Interviewer: What is the target?

Designer: A methyltransferase type 11 domain-containing protein from Actinomycetes, possibly just one domain of it.

Interviewer: And the site?

Designer: A surface of helices, loops and strands, mixing hydrophobic side chains with arginines. Every structure and outcome here is computed, not measured in an assay.

Interviewer: The target reads: MSVRHRLFAAMYDTLSASVERRELSPRRARLLSPLAGTVVDVGAGTGANLRHFRHADRVILVEPDPYMRARLRARLGESPVPVEVSDADAEHLPLPDGTADAVVFTLVLCSVPDQRLALLEARRVLKPGGTLAVLEHVRGQGRAARWQDRLDGLWGRCVAPGCHLNRNTVASIGEGGFEFTEVSRLEAPAVALATPIIAGTAVKRSEP

The starting antibody Fv, numbered sequentially along each chain, is: VH: QVQLQESGAEVMKPGASVKISCKATGYNSTIYLREWVKQRPGHGLEWIGEILPIFSAAYYNEKFKGKATFTADTSSNTAYMQLSSLTSEDSAVYYCARSQAPIDYWGQGTTLTVSS VL: DIELTQSPATLSVTPGDSVSLSCRASQSVDNFLHWYQQKSHESPRLLIKYISTLESGIPSRFSGSGSGTDFTLSINSVETEDFGMYFCQQLGGGEITFGGGTKLEIK

This is the structural model for those sequences.
């Protein structure tokens, strides 16, 4: 990895922390605080969502990476609602059919092995009319897509291992049997590589 | 705050090459796209291309491939455009600009005159 | 390349008039359509981004509308400082393109 690549990764880390504070954290709060009942947080990572679950009866935090789970467990006190941690993955959620009121994906669909399978699992565990809540960076259009495609390999190797800049996640959500009830776009500043970001809710269609 | 300062006007002979500079201040310029735009009297605005300075990664409008070459010096926050094999058709004002999705800040422009 | 056609080429008005400037794209640009003002001997200035969002510091007499391929910049009650060139720009394609411009001039 070249000196230029390492400098880009370091500068991006600084910008990401700022974007999280200024843009993502307020959106997480707006997206997650209204969620009620049983909520599944897929790809909980190191717990960026914990403090934003305000009205859920309980949250199941799904994180297959043991390093991430250890850090998550150290932060569980940040949650104002009951939480539990599972070592399952996005393609095999630890719930029976039709038992979750909401499933949450925040900055995780870019890195799951198969978006289609992850979304099918979300659909399986959701109750009829259940909510899919998403906060994801996605492939843009035109110029943005061109740069995302050109730099995707560097991104996945040097900045966000396993993550892709250029997934068509909105299309995948629709194909997974969900219909957006609310969606917005954020064009974050900087080089526009990890933007646009979508934030919104979708409902499980009663029949595909 | 955000400022783009271009080099001064140039008068050149046909066949020569010229290098226009664009110094950025007031933001972290290495990770934002830098645009180059040509404006001839009566011809509106033509996008030449763009560069991502930190990687010197450039993309050119097909019309300007072989005419324009972009480089960047990240230590001085300066981007450069070289125009080669100048003709009278290259006489124009050349703008450097920043892109944060739309182009939101423009340099003052560099007037290039190519005359025999 | 996505071609942007602006009309009219010139619009002569009296201060206080309300005007509309047209920009038509050769194919859909989604919401990636922006408007710039360029006064005589000045650099372009961003007025409106994403069809209808005013850039900070731009007077509310400017507004944008449209969708898909047809877009309009409206100026409600033109002021003397508004005379100049207006360009639309698209980012929906792989390359950036500008319209040919509309000159707003005093009658």
């Amino acid at each position: 990895m070249s000196v230029r690549h390492r400098l880009f990764a370091a500068m991006y880390d600084t910008l990401s922390a700022s974007v999280e504070r200024r843009e993502l954290s307020p959106r997480r709060a707006r997206l997650l605080s209204p969620l009620a009942g049983t909520v599944v947080d897929v790809g909980a990572g190191t717990g960026a969502n914990l403090r934003h679950f305000r009205h859920a009866d309980r949250v199941i935090l799904v994180e297959p990476d043991p390093y991430m789970r250890a850090r998550l467990r150290a932060r569980l006190g940040e949650s104002p609602v009951p939480v539990e941690v599972s070592d399952a993955d996005a393609e095999h959620l630890p719930l029976p059919d039709g038992t979750a009121d909401a499933v949450v994906f925040t900055l995780v669909l870019c890195s799951v092995p198969d978006q289609r399978l992850a979304l099918l699992e979300a659909r399986r565990v959701l109750k009829p009319g259940g909510t899919l809540a998403v906060l994801e960076h996605v492939r843009g259009q035109g110029r943005a897509a061109r740069w995302q495609d050109r730099l995707d390999g560097l991104w996945g190797r040097c900045v966000a291992p396993g993550c892709h800049l250029n997934r068509n996640t909105v299309a995948s959500i629709g194909e997974g049997g969900f219909e957006f009830t609310e969606v917005s776009r954020l064009e974050a500043p900087a080089v526009a590589l990890a933007t646009p970001i979508i934030a919104g809710t979708a409902v499980k269609r009663s029949e595909p | 705050q955000v400022q783009l300062q271009e080099s001064g006007a140039e008068v050149m002979k046909p066949g020569a090459s010229v290098k226009i500079s664009c110094k950025a201040t007031g933001y972290n310029s290495t990770i934002y796209l830098r645009e180059w735009v040509k404006q001839r009297p009566g011809h509106g605005l033509e996008w030449i291309g763009e560069i991502l300075p930190i990687f010197s990664a450039a993309y050119y409008n097909e019309k300007f491939k072989g005419k324009a070459t972009f480089t960047a010096d990240t230590s001085s926050n300066t981007a450069y455009m070289q125009l080669s094999s100048l003709t009278s058709e290259d006489s124009a004002v050349y703008y450097c600009a920043r892109s944060q999705a739309p182009i939101d800040y423009w340099g003052q422009g560099t007037t290039l005159t190519v005359s025999s | 390349d996505i071609e942007l056609t602006q009309s009219p080429a010139t619009l002569s008005v009296t201060p206080g008039d309300s005007v509309s400037l047209s920009c038509r794209a050769s194919q859909s640009v989604d919401n990636f359509l922006h408007w710039y003002q360029q006064k005589s001997h000045e650099s372009p200035r961003l007025l409106i981004k994403y069809i209808s969002t005013l850039e900070s510091g731009i007077p509310s007499r400017f507004s944008g509308s449209g969708s898909g391929t047809d877009f309009t910049l409206s100026i409600n009650s033109v002021e003397t400082e508004d005379f100049g060139m207006y360009f639309c720009q698209q980012l929906g394609g792989g390359e950036i393109t500008f319209g040919g411009g509309t000159k707003l001039e005093i009658k």

What happens with VH I31L, Y32L and E50I, plus VL G94R?

Designer: VH I31 rests on target F8, M11 and L15, and VH Y32 hydrogen-bonds to the target A190 backbone. VH E50 forms salt bridges with target R143 and R146, and VL G94's backbone also bonds to R146. The mutant comes out far behind in the prediction, with no reliable pose. Removing an acid and adding an arginine beside target arginines is plausibly unfavorable.

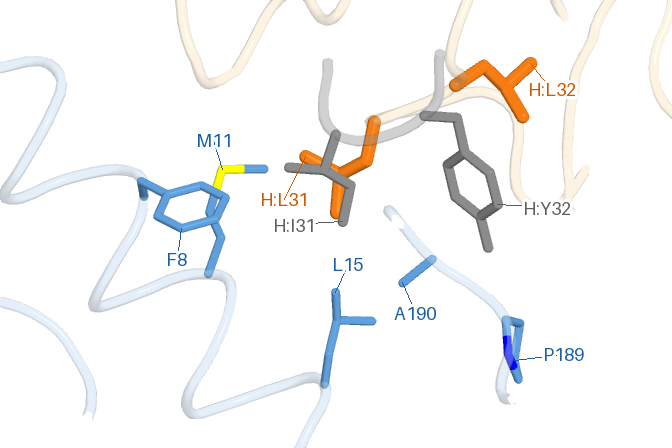
VH I31L and Y32L overlaid on the earlier pose near target F8, M11, L15 and A190, with old side chains gray, new ones orange and target residues blue. These views use one predicted model apiece and draw its polar contacts as dashes; the description keeps to bonds found in a majority of the models.

Interviewer: Back on the start, what about VH I54W, Y59W and A101Q?

Designer: They touch target F8, R146 and, by a backbone hydrogen bond, R143, respectively. The prediction puts this mutant far behind. Its placement is uncertain, so crowding by larger side chains is only a guess.

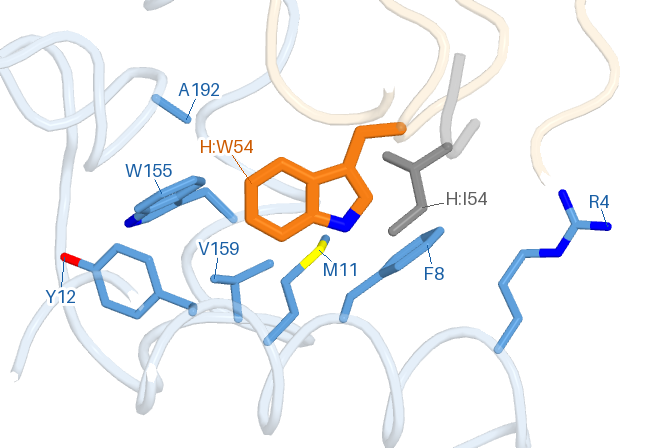
VH I54W with target R4, F8, M11 and Y12.

Interviewer: And VH I54Y with VL D30S?

Designer: VH I54 leans on target F8, while VL D30 only grazes target Q141. This pair also comes out far behind. Without a dependable pose, contacts cannot explain why.

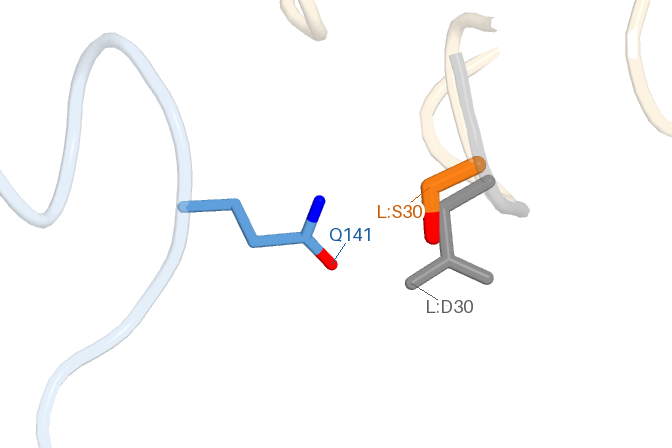
VL D30S overlaid on the earlier pose beside target Q141.

Interviewer: How do VH L52P and Q100F fare?

Designer: VH L52 lies against target W147, and VH Q100 against target P189. They land far behind, without a settled pose. Proline may distort CDR-H2, though the phenylalanine could equally be responsible.

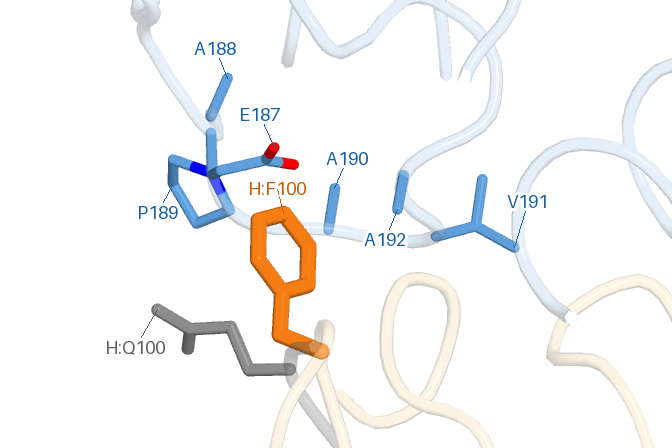
VH Q100F overlaid on the earlier pose near target E187, P189 and A190.

Interviewer: What about VH Y32F with VL F32Y and G93A?

Designer: VH Y32 bonds to the target A190 backbone, VL F32 touches target Q141, and VL G93 shares a backbone hydrogen bond with target R143. This mutant comes out ahead in the prediction and becomes the incumbent. VL Y32 keeps Q141, reaches target E187 and hydrogen-bonds to target R185. VH F32 and VL A93 lose the old bonds, but VL L91's backbone picks up R143. The added hydroxyl may suit that polar patch, although no mutation is isolated.

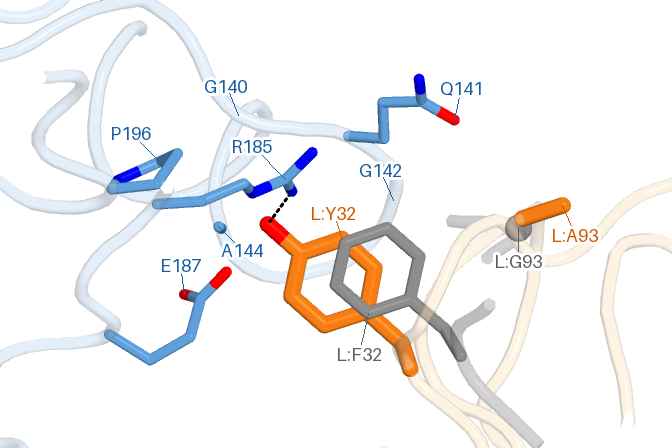
VL F32Y and G93A among target Q141, G142, R185 and E187.

Interviewer: From there, VH I54G and Y59H with VL D30K?

Designer: VH I54 covers target L7 and F8, VH Y59 meets target R146, and VL D30 now has a salt bridge to target R185. The result falls far behind the incumbent, and no trustworthy pose emerges. Glycine removes a hydrophobic side chain and lysine reverses a paired charge, and either could hurt.

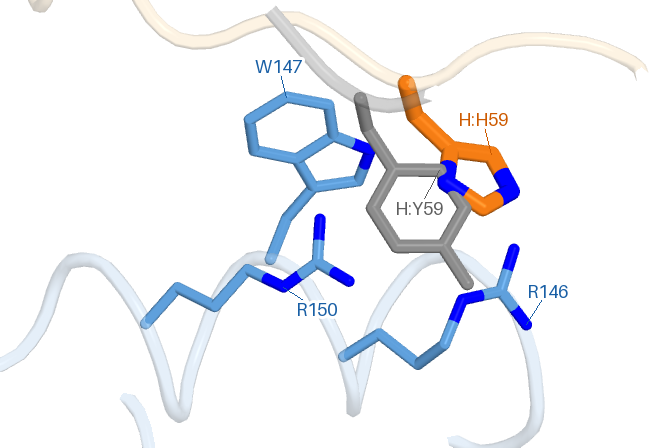
VH Y59H with target R146, W147 and R150.

Interviewer: What of VH A57L with VL G92L, G94D and E95L?

Designer: VH A57 touches target W147. The backbones of VL G92 and G94 bond to target G142 and R146 respectively, and VL E95 has no stable contact. In the prediction the mutant comes out ahead, so all four are carried forward. VL D94 keeps its backbone bond and adds a salt bridge to R146. VL L92 lies against target Q141 and bonds backbone to backbone with target R143. VH L57 stays on W147, and VL L95 remains unengaged. Elsewhere, VH I54's backbone gains target R4, while VH A101 loses its bond to R143. The new charge pair is a plausible contributor.

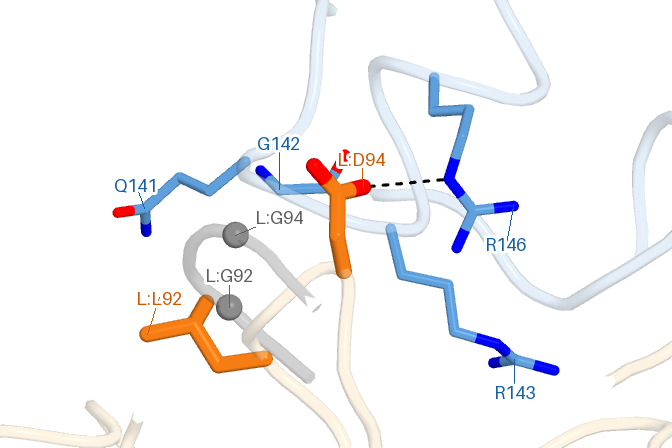
VL G92L and G94D beside target Q141, G142, R143 and R146.

Interviewer: Take VH F32E, E50K, I54L and Q100W.

Designer: VH F32 now rests on target L15, E50 pairs with target R143 and R146, I54 meets target R4, L7 and F8, and Q100 touches target P189 and bonds to the A194 backbone. The mutant comes out far behind and cannot be placed with confidence. A lysine facing arginines probably repels them, and glutamate is a poor partner for leucine.

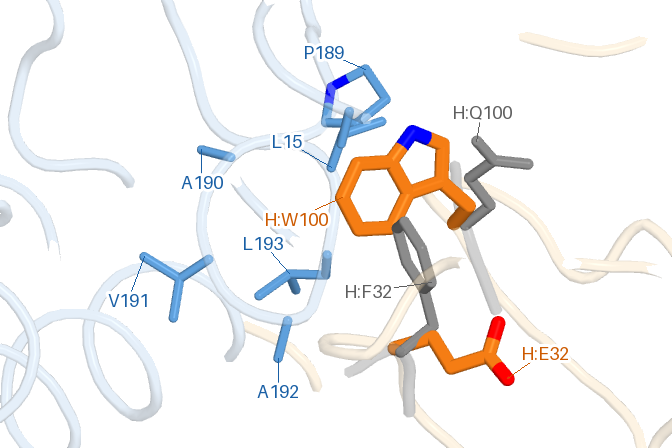
VH Q100W and F32E overlaid on the earlier pose near target L15, P189 and A190.

Interviewer: And VH F32I, F55L and Y59W with VL L91Q?

Designer: VH F32 contacts target L15, VH F55 spans target R4, H5, F8 and L154, VH Y59 meets target R146, and VL L91 target R143. The prediction leaves this set far behind. VH I32 loses L15, VH L55 loses H5 and F8, and VL Q91 only skims R143, though VH W59 keeps R146. The smaller side chains at VH 32 and 55 seem to cover less hydrophobic surface.

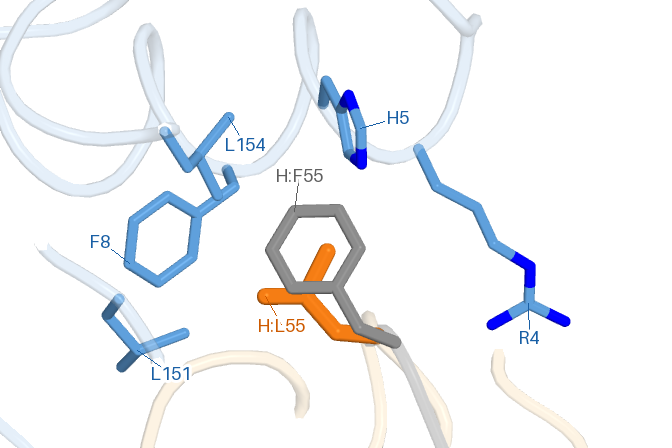
VH F55L among target R4, H5, F8 and L154.

Interviewer: How about VH I31F and VL L92Y?

Designer: VH I31 sits on target F8 and M11. VL L92 touches target Q141 and bonds to the R143 backbone. Together the mutations come out far behind. VH F31 adds target L7, but VL Y92 loses the backbone bond, and VH F32 and L33 let go of target L15 and A192. The rings may displace their neighbors.

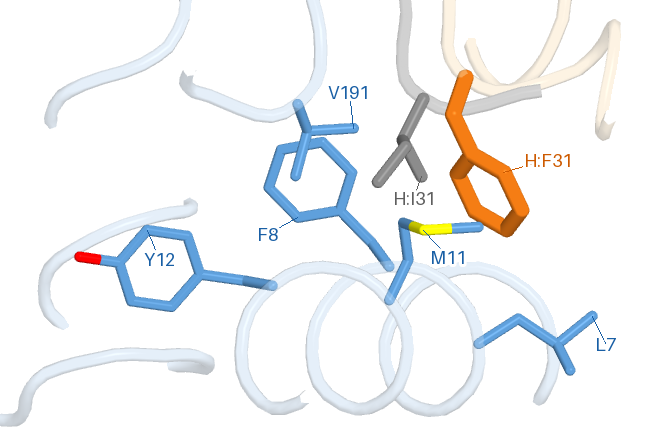
VH I31F near target L7, F8 and M11.

Interviewer: What do VH I31V and VL D30G, Y50K and A93D do?

Designer: VH I31 contacts target F8 and M11. VL D30 pairs with target R185, VL Y50 lies on target E187, and VL A93 brushes target R143. This mutant ends far behind in the prediction. VH V31 gains target V191 and a backbone bond with A192, but R185 loses both the salt bridge and a hydrogen bond from VL N31. Neither VL K50 nor D93 forms a salt bridge. Releasing R185 may outweigh the gains.

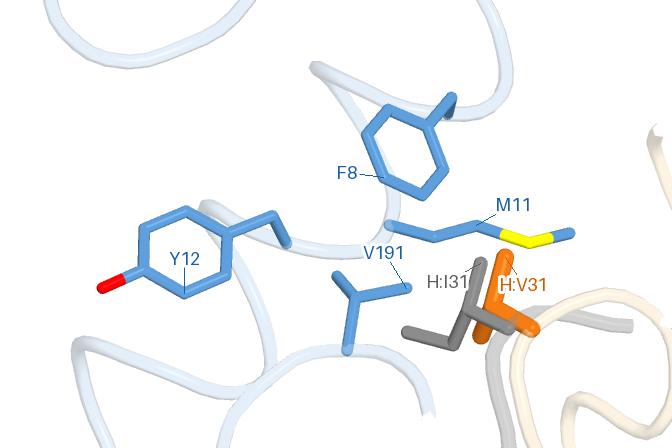
VH I31V with target F8, M11 and V191.

Interviewer: And VH Q100T with VL L91I?

Designer: VH Q100 touches target P189 and bonds to the A194 backbone, and VL L91 rests against target R143. The pair comes out ahead in the prediction, making a new incumbent. VH T100 keeps the A194 bond but leaves P189, VL I91 has only slight contact with R143, and VH A101 regains its backbone bond to that arginine. Beta-branched side chains might steady the loops, but the contacts explain little.

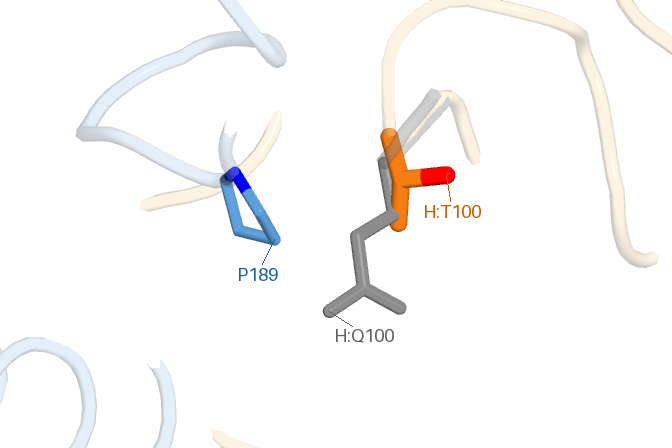
VH Q100T beside target P189.

Interviewer: Building on that, VH F32Y and L33I?

Designer: VH F32 meets target L15. VH L33 nestles among target W147, A192 and L193, bonding to the A192 backbone. This mutant comes out behind. VH I33 preserves those contacts, but Y32 only grazes L15, and the backbone bonds from VH I54 to target R4 and VH A101 to target R143 disappear. A small shift in seating may be the cause.

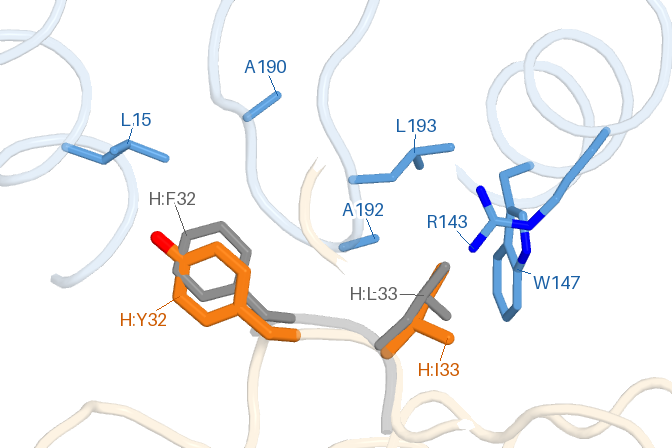
VH L33I and F32Y near target L15, W147, A192 and L193.

Interviewer: What about VH L52I and F55A?

Designer: VH L52 touches target W147, L151, V191 and A192, and VH F55 covers target R4, H5, F8 and L154. The prediction places the pair behind. VH I52 loses V191, and A55 keeps only faint contact with R4 and L151. Losing the ring probably leaves that helical surface poorly covered.

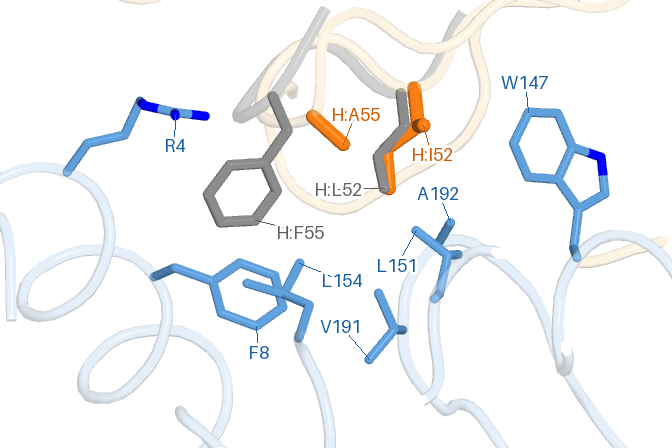
VH L52I and F55A among target R4, F8, W147, L151 and V191.

Interviewer: And VH L33F, L52F and S99A with VL Y32S?

Designer: Both VH leucines contact target W147 and A192. VH S99 hydrogen-bonds to target R143, and VL Y32 to target E187. The mutant comes out far behind. Those hydrogen bonds vanish, as do backbone bonds to target A192 and A194, although VH F52 reaches target F8 and L193. The larger rings may push that loop away.

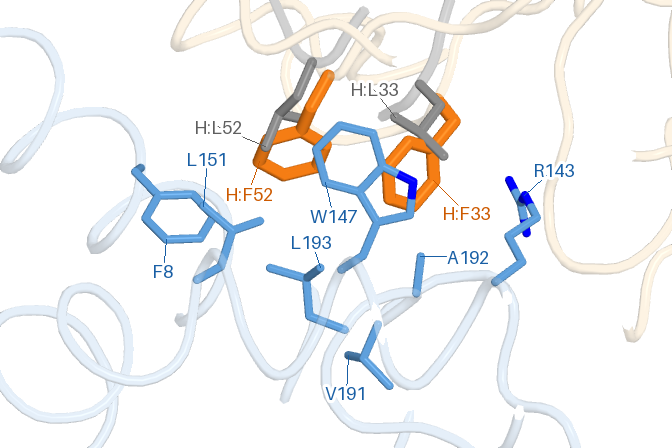
VH L52F and L33F near target F8, W147, A192 and L193.

Interviewer: Which design is best overall?

Designer: The incumbent carrying VH Y32F, A57L and Q100T with VL F32Y, L91I, G92L, G93A, G94D and E95L. It comes out far ahead of the start in the prediction, with a confidently modelled interface, though real binding is unknown.

Its sequence is: VH: QVQLQESGAEVMKPGASVKISCKATGYNSTIFLREWVKQRPGHGLEWIGEILPIFSLAYYNEKFKGKATFTADTSSNTAYMQLSSLTSEDSAVYYCARSTAPIDYWGQGTTLTVSS VL: DIELTQSPATLSVTPGDSVSLSCRASQSVDNYLHWYQQKSHESPRLLIKYISTLESGIPSRFSGSGSGTDFTLSINSVETEDFGMYFCQQILADLITFGGGTKLEIK

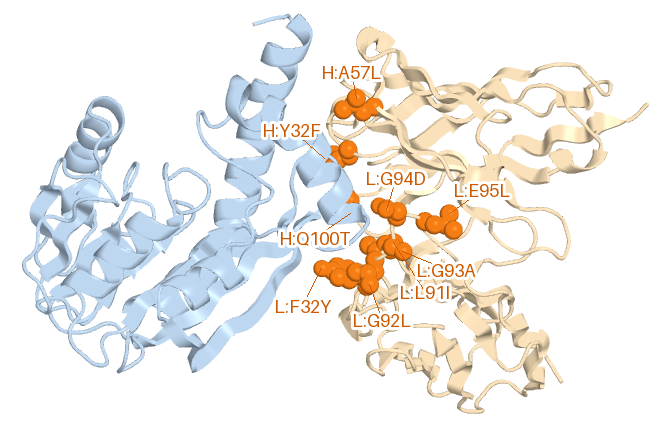
The final complex, with the target pale blue, the binder pale orange and side chains changed from the start as orange spheres.

Interviewer: What does this target want from a binder?

Designer: The predictions favor acids facing its arginines: VH E35 and E50 at R143, VH E50 and VL D94 at R146, and VL D30 at R185. They favor hydrogen-bonding side chains at VH S99 and VL Y32, and backbone bonds to target R143, A192 and A194.

For the hydrophobic surface, they favor leucines at VH 33, 52 and 57 around target W147, isoleucines at VH 31 and 54 near target M11 and F8, and phenylalanines at VH 32 and 55 against target L15 and F8.

They disfavor removing or reversing those acids, shrinking VH F55, and putting rings at VH 31, 33, 52, 54 or 100. Since mutations always come in groups, each preference remains an inference.